# Fitting a nanobody to a helical face of a DUF2019 protein

The site considered here, on a DUF2019 domain-containing protein from Hyphomicrobiales, mixes aromatic and aliphatic side chains with several charged ones. A binder has to cover the nonpolar surface while giving the charges either a partner or continued access to water.

Target sequence: MKRAKLENMSVDQLVGRYAEVGVALEKAELMGEIGRVNRLFGQIIALERELRARGCDARLALFALYDHPSPQVRLNAAKATLGVASDAAKRVIQDIYDTESGPQALDGGMTLRFLENGVFKPD

Starting nanobody: EVQLVESGGGLVQPGGSLTLSCAASGFTDSKPLKAWYRQAPGKKRELVAFISTKGYTWYMDSVKGRFTISRDNAKNSVYLQMNSLRAEDTAVYYCAAISAKDLTRSWGQGTLVTVSS

Structure prediction before any mutation:
Amino acid sequence: MKRAKLENMSVDQLVGRYAEVGVALEKAELMGEIGRVNRLFGQIIALERELRARGCDARLALFALYDHPSPQVRLNAAKATLGVASDAAKRVIQDIYDTESGPQALDGGMTLRFLENGVFKPD
Amino acid sequence: EVQLVESGGGLVQPGGSLTLSCAASGFTDSKPLKAWYRQAPGKKRELVAFISTKGYTWYMDSVKGRFTISRDNAKNSVYLQMNSLRAEDTAVYYCAAISAKDLTRSWGQGTLVTVSS
């Protein structure tokens, strides 16, 4: 169901859904809803897989979310594009780390550290 | 209604330079100018470069080092400086304004760049 439904969506629809799920994920994290966080993260992974399967141009469409008001949406989009837009994505993550005070800043800081020490090797 | 007007296209020899400009008219505060695309005859439209509202940039591999995207937020304008132009850069170039909030896109009419001896 989830994979078949995604296959019928346009790139613009996938990017829009990705943003919606990211906003919901931010709220679930704030409210401590662990089960919901896990389910929403699974949806993020599925959307990223579909965009990756469509090619580099589809993945790069996530750049539209670099300016999204939600730090969770910006963080998700930047992490998903580290392999295709490395410099821009790193700057988005750095800005989140420097300017936000929630879990997205902690995640951003860890992501930057893992990139620096080679633990995370985006593709 | 937001309208985007590209300018600066034309005929240029290989190795030459052009500066493309894109200006928005109307109210554009929710749809920042972000990107240049191009479409060569018989090919799909492709992303050439983008710039975030904070100035973070990306370039496709074939233009990296030769093209520079920049923006002037006070003028609602985006620029593409194209240096060391090659025949394969021949295309209609489009600017795009993209809302991060609702992902709606506005396109200009395009400006033709022809690189020929």

Every structure and outcome below reflects a computational view of the interface, and none comes from a laboratory. Numbering runs sequentially along each chain, without an antibody scheme. Each candidate makes replacements in the incumbent, the best binder so far, and is compared with it.

## 1. W58Y

W58, in the binder's CDR2, rests against target L60 and A85 and hydrogen-bonds to the backbone of V84. With tyrosine there, the candidate comes out far behind in the prediction. No reliable binding pose emerges. In this background, the smaller ring may be unable to substitute for the indole's surface and NH group.

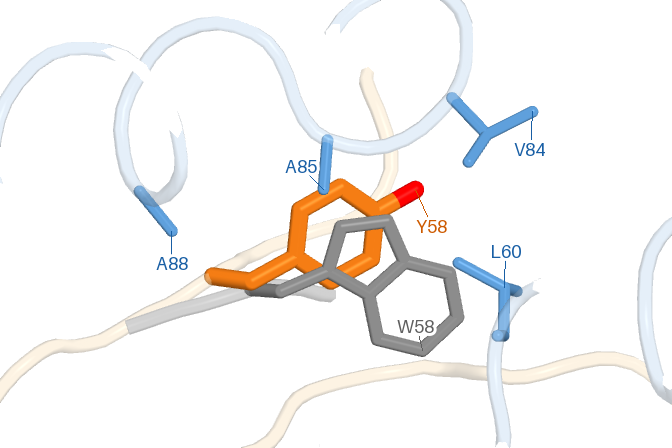
W58Y beside target L60, V84 and A85, with the old side chain gray, the new one orange and target residues blue. The close-ups each come from a single predicted structure, whose polar contacts are dashed; the text follows the consensus of the predictions, so the two can differ.

## 2. Y56N and I98T

Binder Y56 lies across target A88, R91 and V92, while I98 in CDR3 touches target F63. The pair of replacements is computed to be strongly unfavorable, and the binder's placement becomes uncertain. Both trade nonpolar surface for a smaller polar group, so either could be responsible.

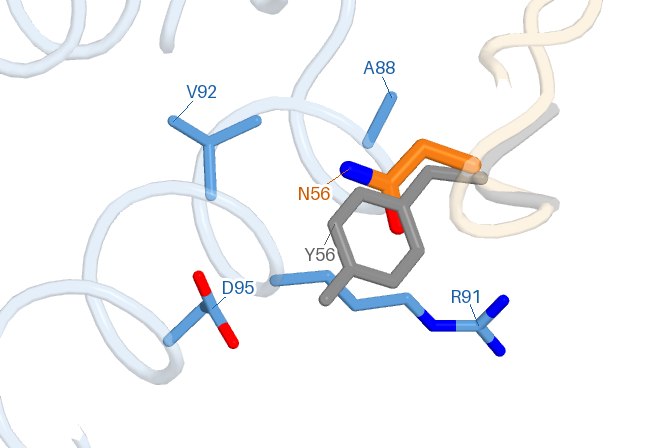
Y56N, overlaid on the earlier pose, near target A88, R91, V92 and D95.

## 3. T53G and K54R

Binder T53 meets target D67 through both backbone and side chain, and K54 forms a salt bridge with target D95. The candidate comes out about level in the prediction, so the incumbent stays.

In a shifted pose, G53 keeps the backbone hydrogen bond, and R54 turns to target D67, close to the like charge of target R74. Binder S52 and Y56 gain hydrogen bonds to target D67 and D95, respectively, while binder F50 and W58 lose some packing. The gains and losses plausibly cancel.

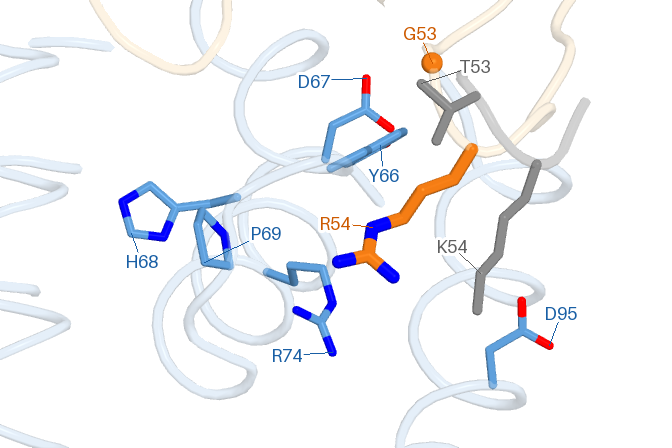
T53G and K54R with target D67, R74 and D95.

## 4. S52H

Binder S52 only grazes target D67. Histidine here is computed to be highly unfavorable and yields no dependable pose. Light contact need not mean spare room, and the ring probably crowds a space that suits serine.

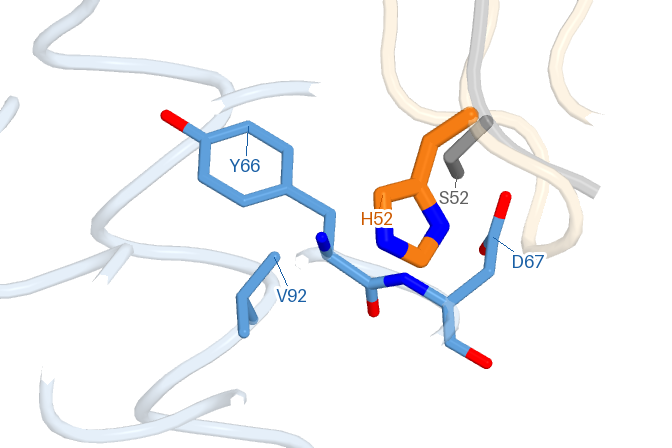
S52H, superimposed on the earlier pose, with target Y66, D67 and V92.

## 5. F50K, T53N and Y56D

Binder F50 sits against target F63, Y66 and A88, T53 engages target D67, and Y56 covers the helix around target V92. This candidate falls far behind in the prediction, with no well-defined complex. Putting charges in place of aromatic rings likely makes the surface costly to bury, although the replacements cannot be judged separately.

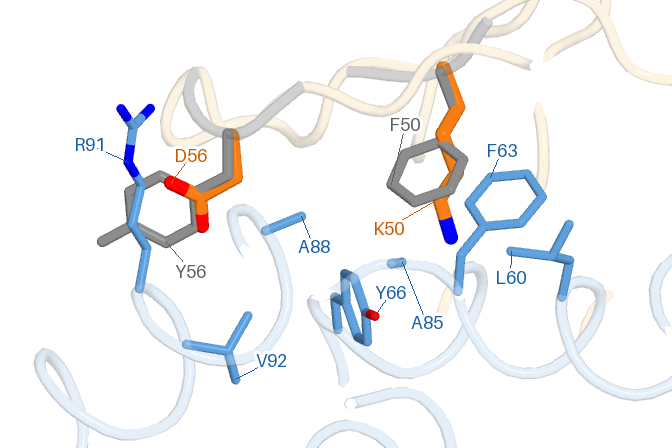
F50K and Y56D, placed on the earlier pose, near target F63, Y66, A88 and V92.

## 6. L103I

L103, in the binder's CDR3, touches target V15 and L65. Its isomer isoleucine comes out ahead in the prediction and is carried forward. I103 keeps both contacts and adds target D12 and G16. Branching nearer the backbone appears to fit this helix better at no cost in hydrophobicity.

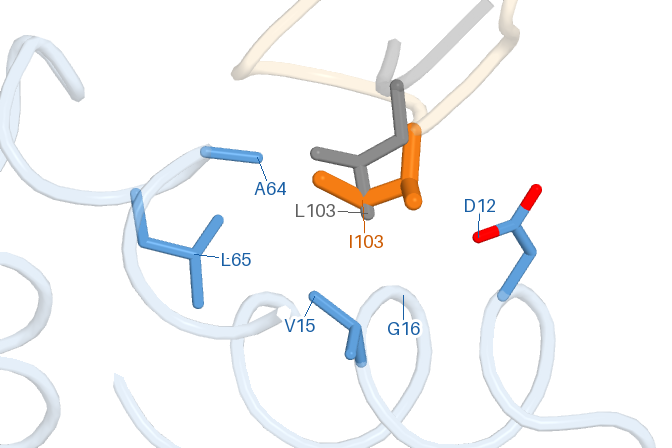
L103I among target D12, V15, G16 and L65.

## 7. Y56D

In the new incumbent, Y56 contacts target A88, R91, V92 and D95, and hydrogen-bonds to the last. Aspartate is computed to be very unfavorable, leaving no trustworthy pose. This single replacement isolates position 56: it removes the ring and probably brings a negative charge too near target D95.

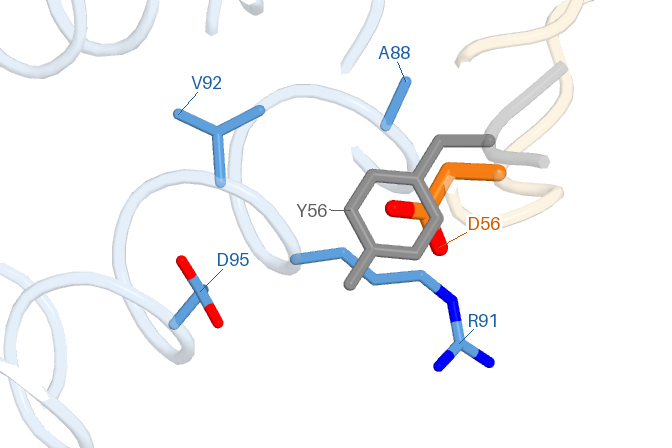
Y56D with target A88, R91, V92 and D95.

## 8. W58I

Binder W58 still spans target L60 and A85 and bonds to the V84 backbone. The isoleucine candidate comes out behind in the prediction. I58 touches target F63, Y66, A85 and A88, but the hydrogen bond disappears, and binder F50 and I98 lose contacts. The new packing seems to come at its neighbors' expense.

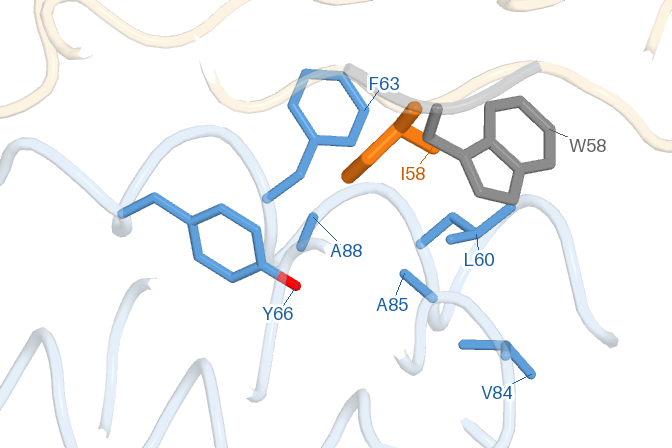
W58I amid target L60, F63, Y66, V84, A85 and A88.

## 9. T53S, I98T and R105T

Binder T53 engages target D67, I98 touches target F63, and R105 forms a salt bridge with target D12. Together the replacements are computed to be strongly unfavorable.

S53 preserves the hydrogen bonds, but T98 meets target A64 instead of F63, and T105 finds no lasting partner. The lost ion pair and nonpolar contact are the likelier causes, though neither is isolated.

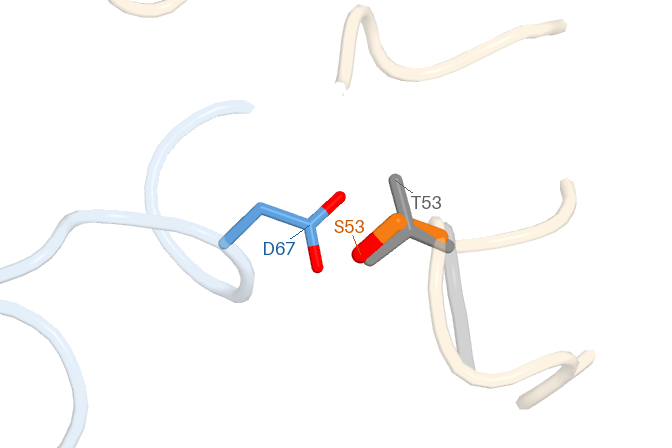
T53S next to target D67.

## 10. K34M, Y56N and R105T

K34, in the binder's CDR1, touches target F63, bonds to the A64 backbone and pairs with D67. Binder Y56 and R105 engage target D95 and D12, respectively. The prediction puts this candidate far behind and cannot place it reliably. Each replacement takes a partner from a target aspartate, which may explain the combined loss.

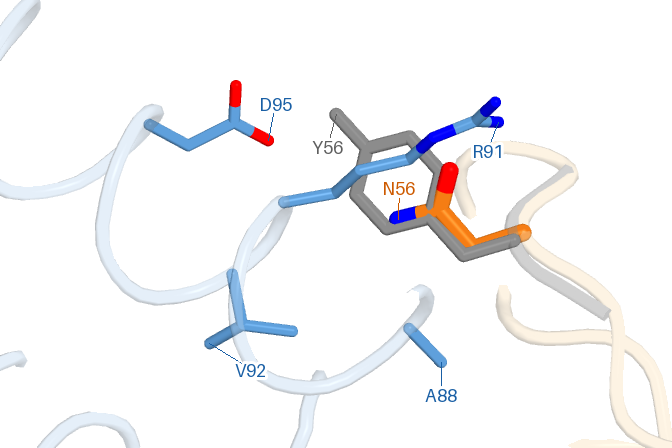
Y56N, mapped onto the earlier pose, beside target R91, V92 and D95.

## 11. T57W and I103L

Binder T57 merely brushes target A88, while I103 contacts target D12, V15, G16 and L65. The combination is computed to be very unfavorable.

W57 gains packing and a backbone hydrogen bond with target R91, but binder Y56 loses target A88, and L103 reaches only target V15 and L65. Undoing the earlier gain probably contributes, and the bulky tryptophan may add its own cost.

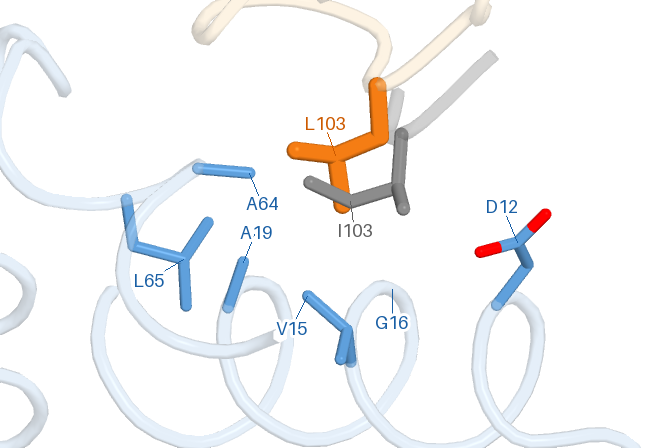
I103L near target D12, V15, G16 and L65.

## 12. W58A

Alanine removes the binder ring that meets target L60, V84 and A85. The candidate comes out behind in the prediction. A58 touches only target F63, binder F50 and Y56 lose packing, and binder E46 approaches the like charge of target D57. A large side chain at 58 may help set how the neighboring surface sits.

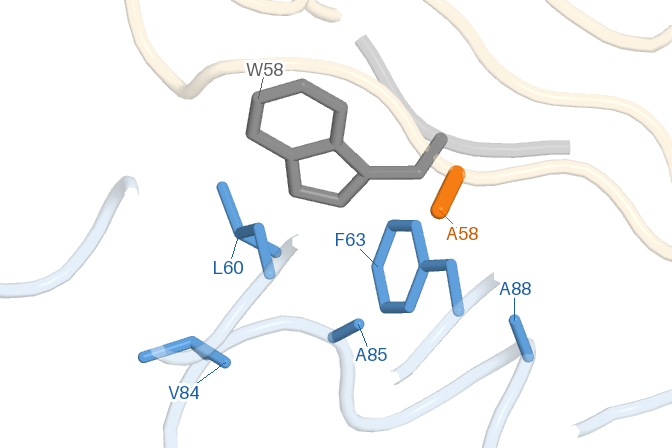
W58A with target L60, F63, V84 and A85.

## 13. T53A and K54R

Binder T53 hydrogen-bonds to target D67 and rests against it, while K54 pairs with target D95. This double replacement is computed to be favorable and becomes the incumbent.

A53 retains the backbone bond. R54 leaves target D95 for a salt bridge and backbone hydrogen bonds with D67, despite the nearby positive charge of target R74. Binder S52 also bonds to D67, and binder L47 and Y56 reach target L60 and Y66, respectively, though contacts with target A88 are lost.

The richer network around D67 plausibly explains the gain. Candidate 3 also carries R54 and only draws level, so the context, alanine at 53 or isoleucine at 103, seems to matter.

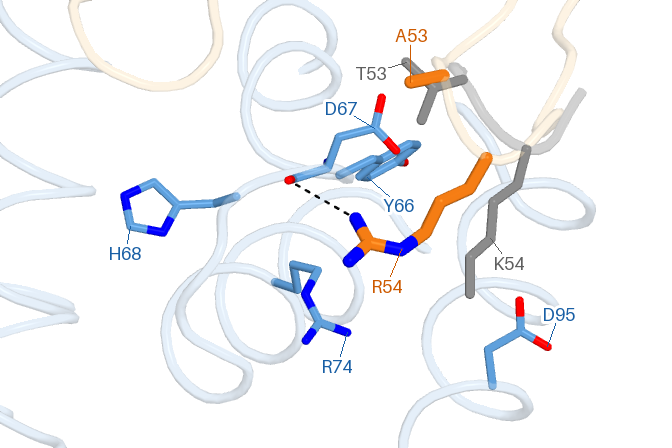
T53A and K54R beside target Y66, D67, R74 and D95.

## 14. I98Y

Binder I98 leans on target F63. Tyrosine leaves the candidate far behind in the prediction, without a credible pose. The longer, rigid side chain probably does not fit the space beside the target's ring.

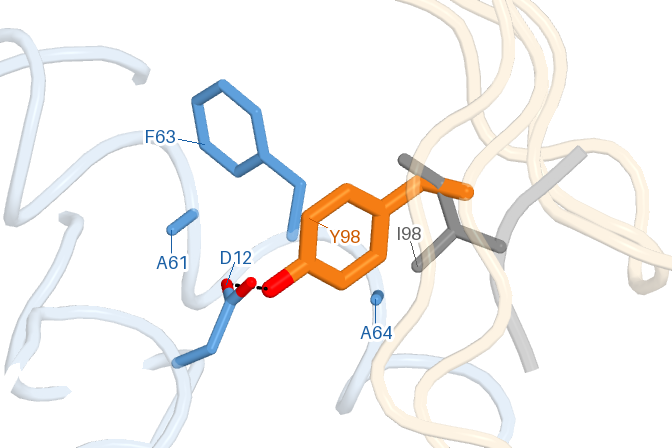
I98Y near target A61, F63 and A64.

## 15. F50V

Binder F50 contacts the rings of target F63 and Y66. Valine is computed to be unfavorable. It keeps only F63, and binder L47 and I98 lose their hold on that residue. Contacts gained elsewhere apparently do not make up for a looser aromatic cluster.

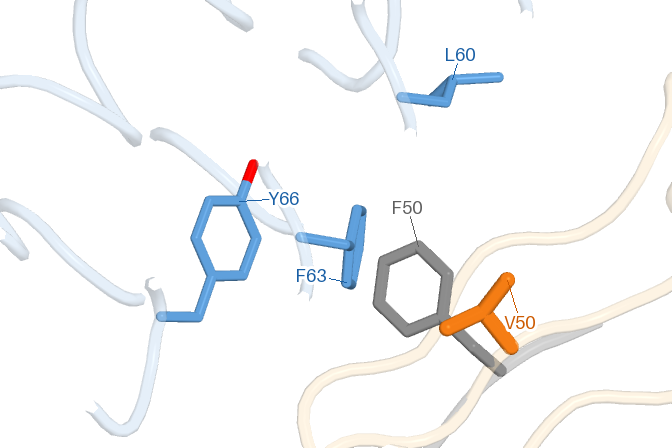
F50V with target L60, F63 and Y66.

## 16. L33W, W58Y and R105K

Binder L33 touches target F63, W58 meets target L60, V84 and A85, and R105 pairs with target D12. In the prediction, this candidate comes out far behind.

W33 adds target A64, Y58 keeps the packing but loses the hydrogen bond, and K105 preserves the salt bridge. These modest changes do not explain so large a loss.

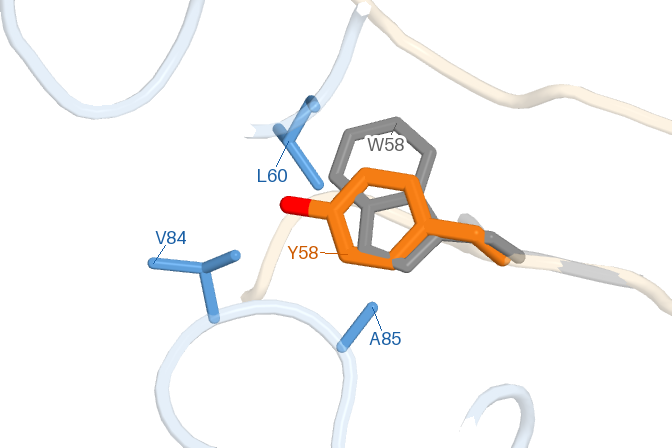
W58Y against target L60, V84 and A85.

## 17. L33I, W58M and I103R

Binder L33 adjoins target F63, W58 covers target L60 and A85, and I103 now contacts target D12 and V15. The set is computed to be highly unfavorable, and no settled pose results. Losing the ring at 58 and bringing a charge to the nonpolar V15 contact are both possible causes.

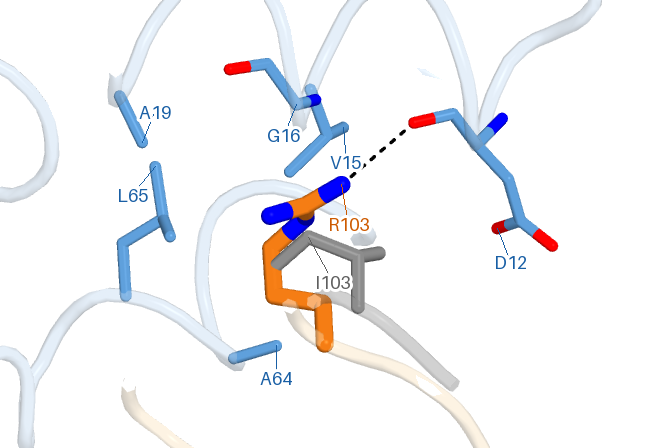
I103R with target D12, V15, G16 and L65.

## 18. P32R, T57I and W58Y

Binder P32 has no steady partner, T57 skims target A88 and R91, and W58 meets target L60, V84 and A85. The candidate comes out ahead in the prediction, and all three replacements are kept.

R32 makes no lasting contact, I57 only brushes target A88, and Y58 covers target L60 and A85 without the hydrogen bond. Binder A100 gains contact with target D67, while R54 loses its salt bridge there. The contacts do not explain the gain. Given candidates 1 and 16, tolerance of Y58 appears to depend on the surrounding sequence.

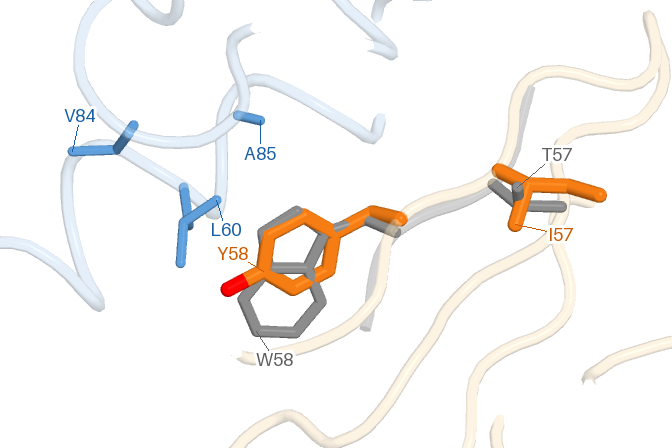
W58Y and T57I near target L60, V84 and A85.

## 19. D29F, L33S and Y56N

Binder D29 has no stable contact, L33 touches target F63, and Y56 spans target Y66, R91, V92 and D95. These replacements are computed to be strongly unfavorable.

F29 remains unengaged, S33 bonds to target D67, and N56 reaches only target R91. Binder F50, S52 and R54 also lose contacts. Loss of the tyrosine is a likely contributor, consistent with every other replacement at 56.

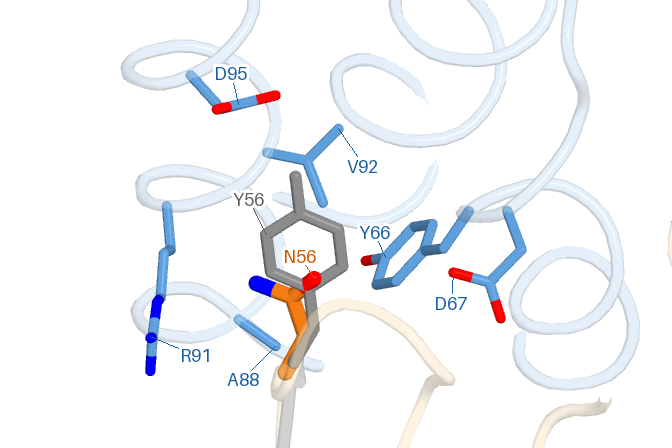
Y56N among target Y66, R91, V92 and D95.

## The resulting design

Candidate 18 is the best overall. It carries P32R, T53A, K54R, T57I, W58Y and L103I, and comes out far ahead of the start, with a confidently predicted interface.

Final sequence: EVQLVESGGGLVQPGGSLTLSCAASGFTDSKRLKAWYRQAPGKKRELVAFISARGYIYYMDSVKGRFTISRDNAKNSVYLQMNSLRAEDTAVYYCAAISAKDITRSWGQGTLVTVSS

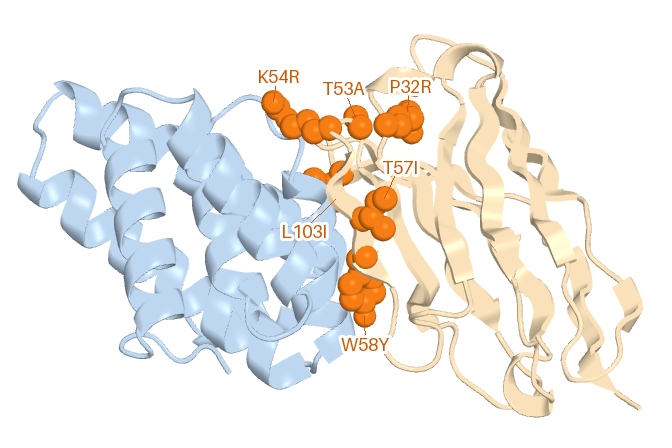
The final complex, with the target pale blue, the binder pale orange and side chains changed from the start as orange spheres.

## What this target asks of a binder

The predictions favor a nonpolar cluster around target F63, formed by binder L33, L47, F50 and I98. Phenylalanine is preferred to valine at 50, and isoleucine to tyrosine at 98. Alongside, they favor tyrosine at 56, which combines broad packing with a hydrogen bond to target D95. Binder position 58 does best with an aromatic ring over target L60 and A85, with tyrosine serving only in a suitable background. At 103, isoleucine is preferred to leucine against target V15.

Around this core, the favored design gives the target's aspartates partners. Binder S52 and the backbone at A53 and R54 hydrogen-bond to D67, while binder R105 and framework K64 pair with target D12 and D87, respectively.

The predictions discourage a bulky ring at 52 or 98, small polar or charged residues at 56, and nonaromatic residues at 58. They also advise against buying new contacts by loosening the packing around target F63.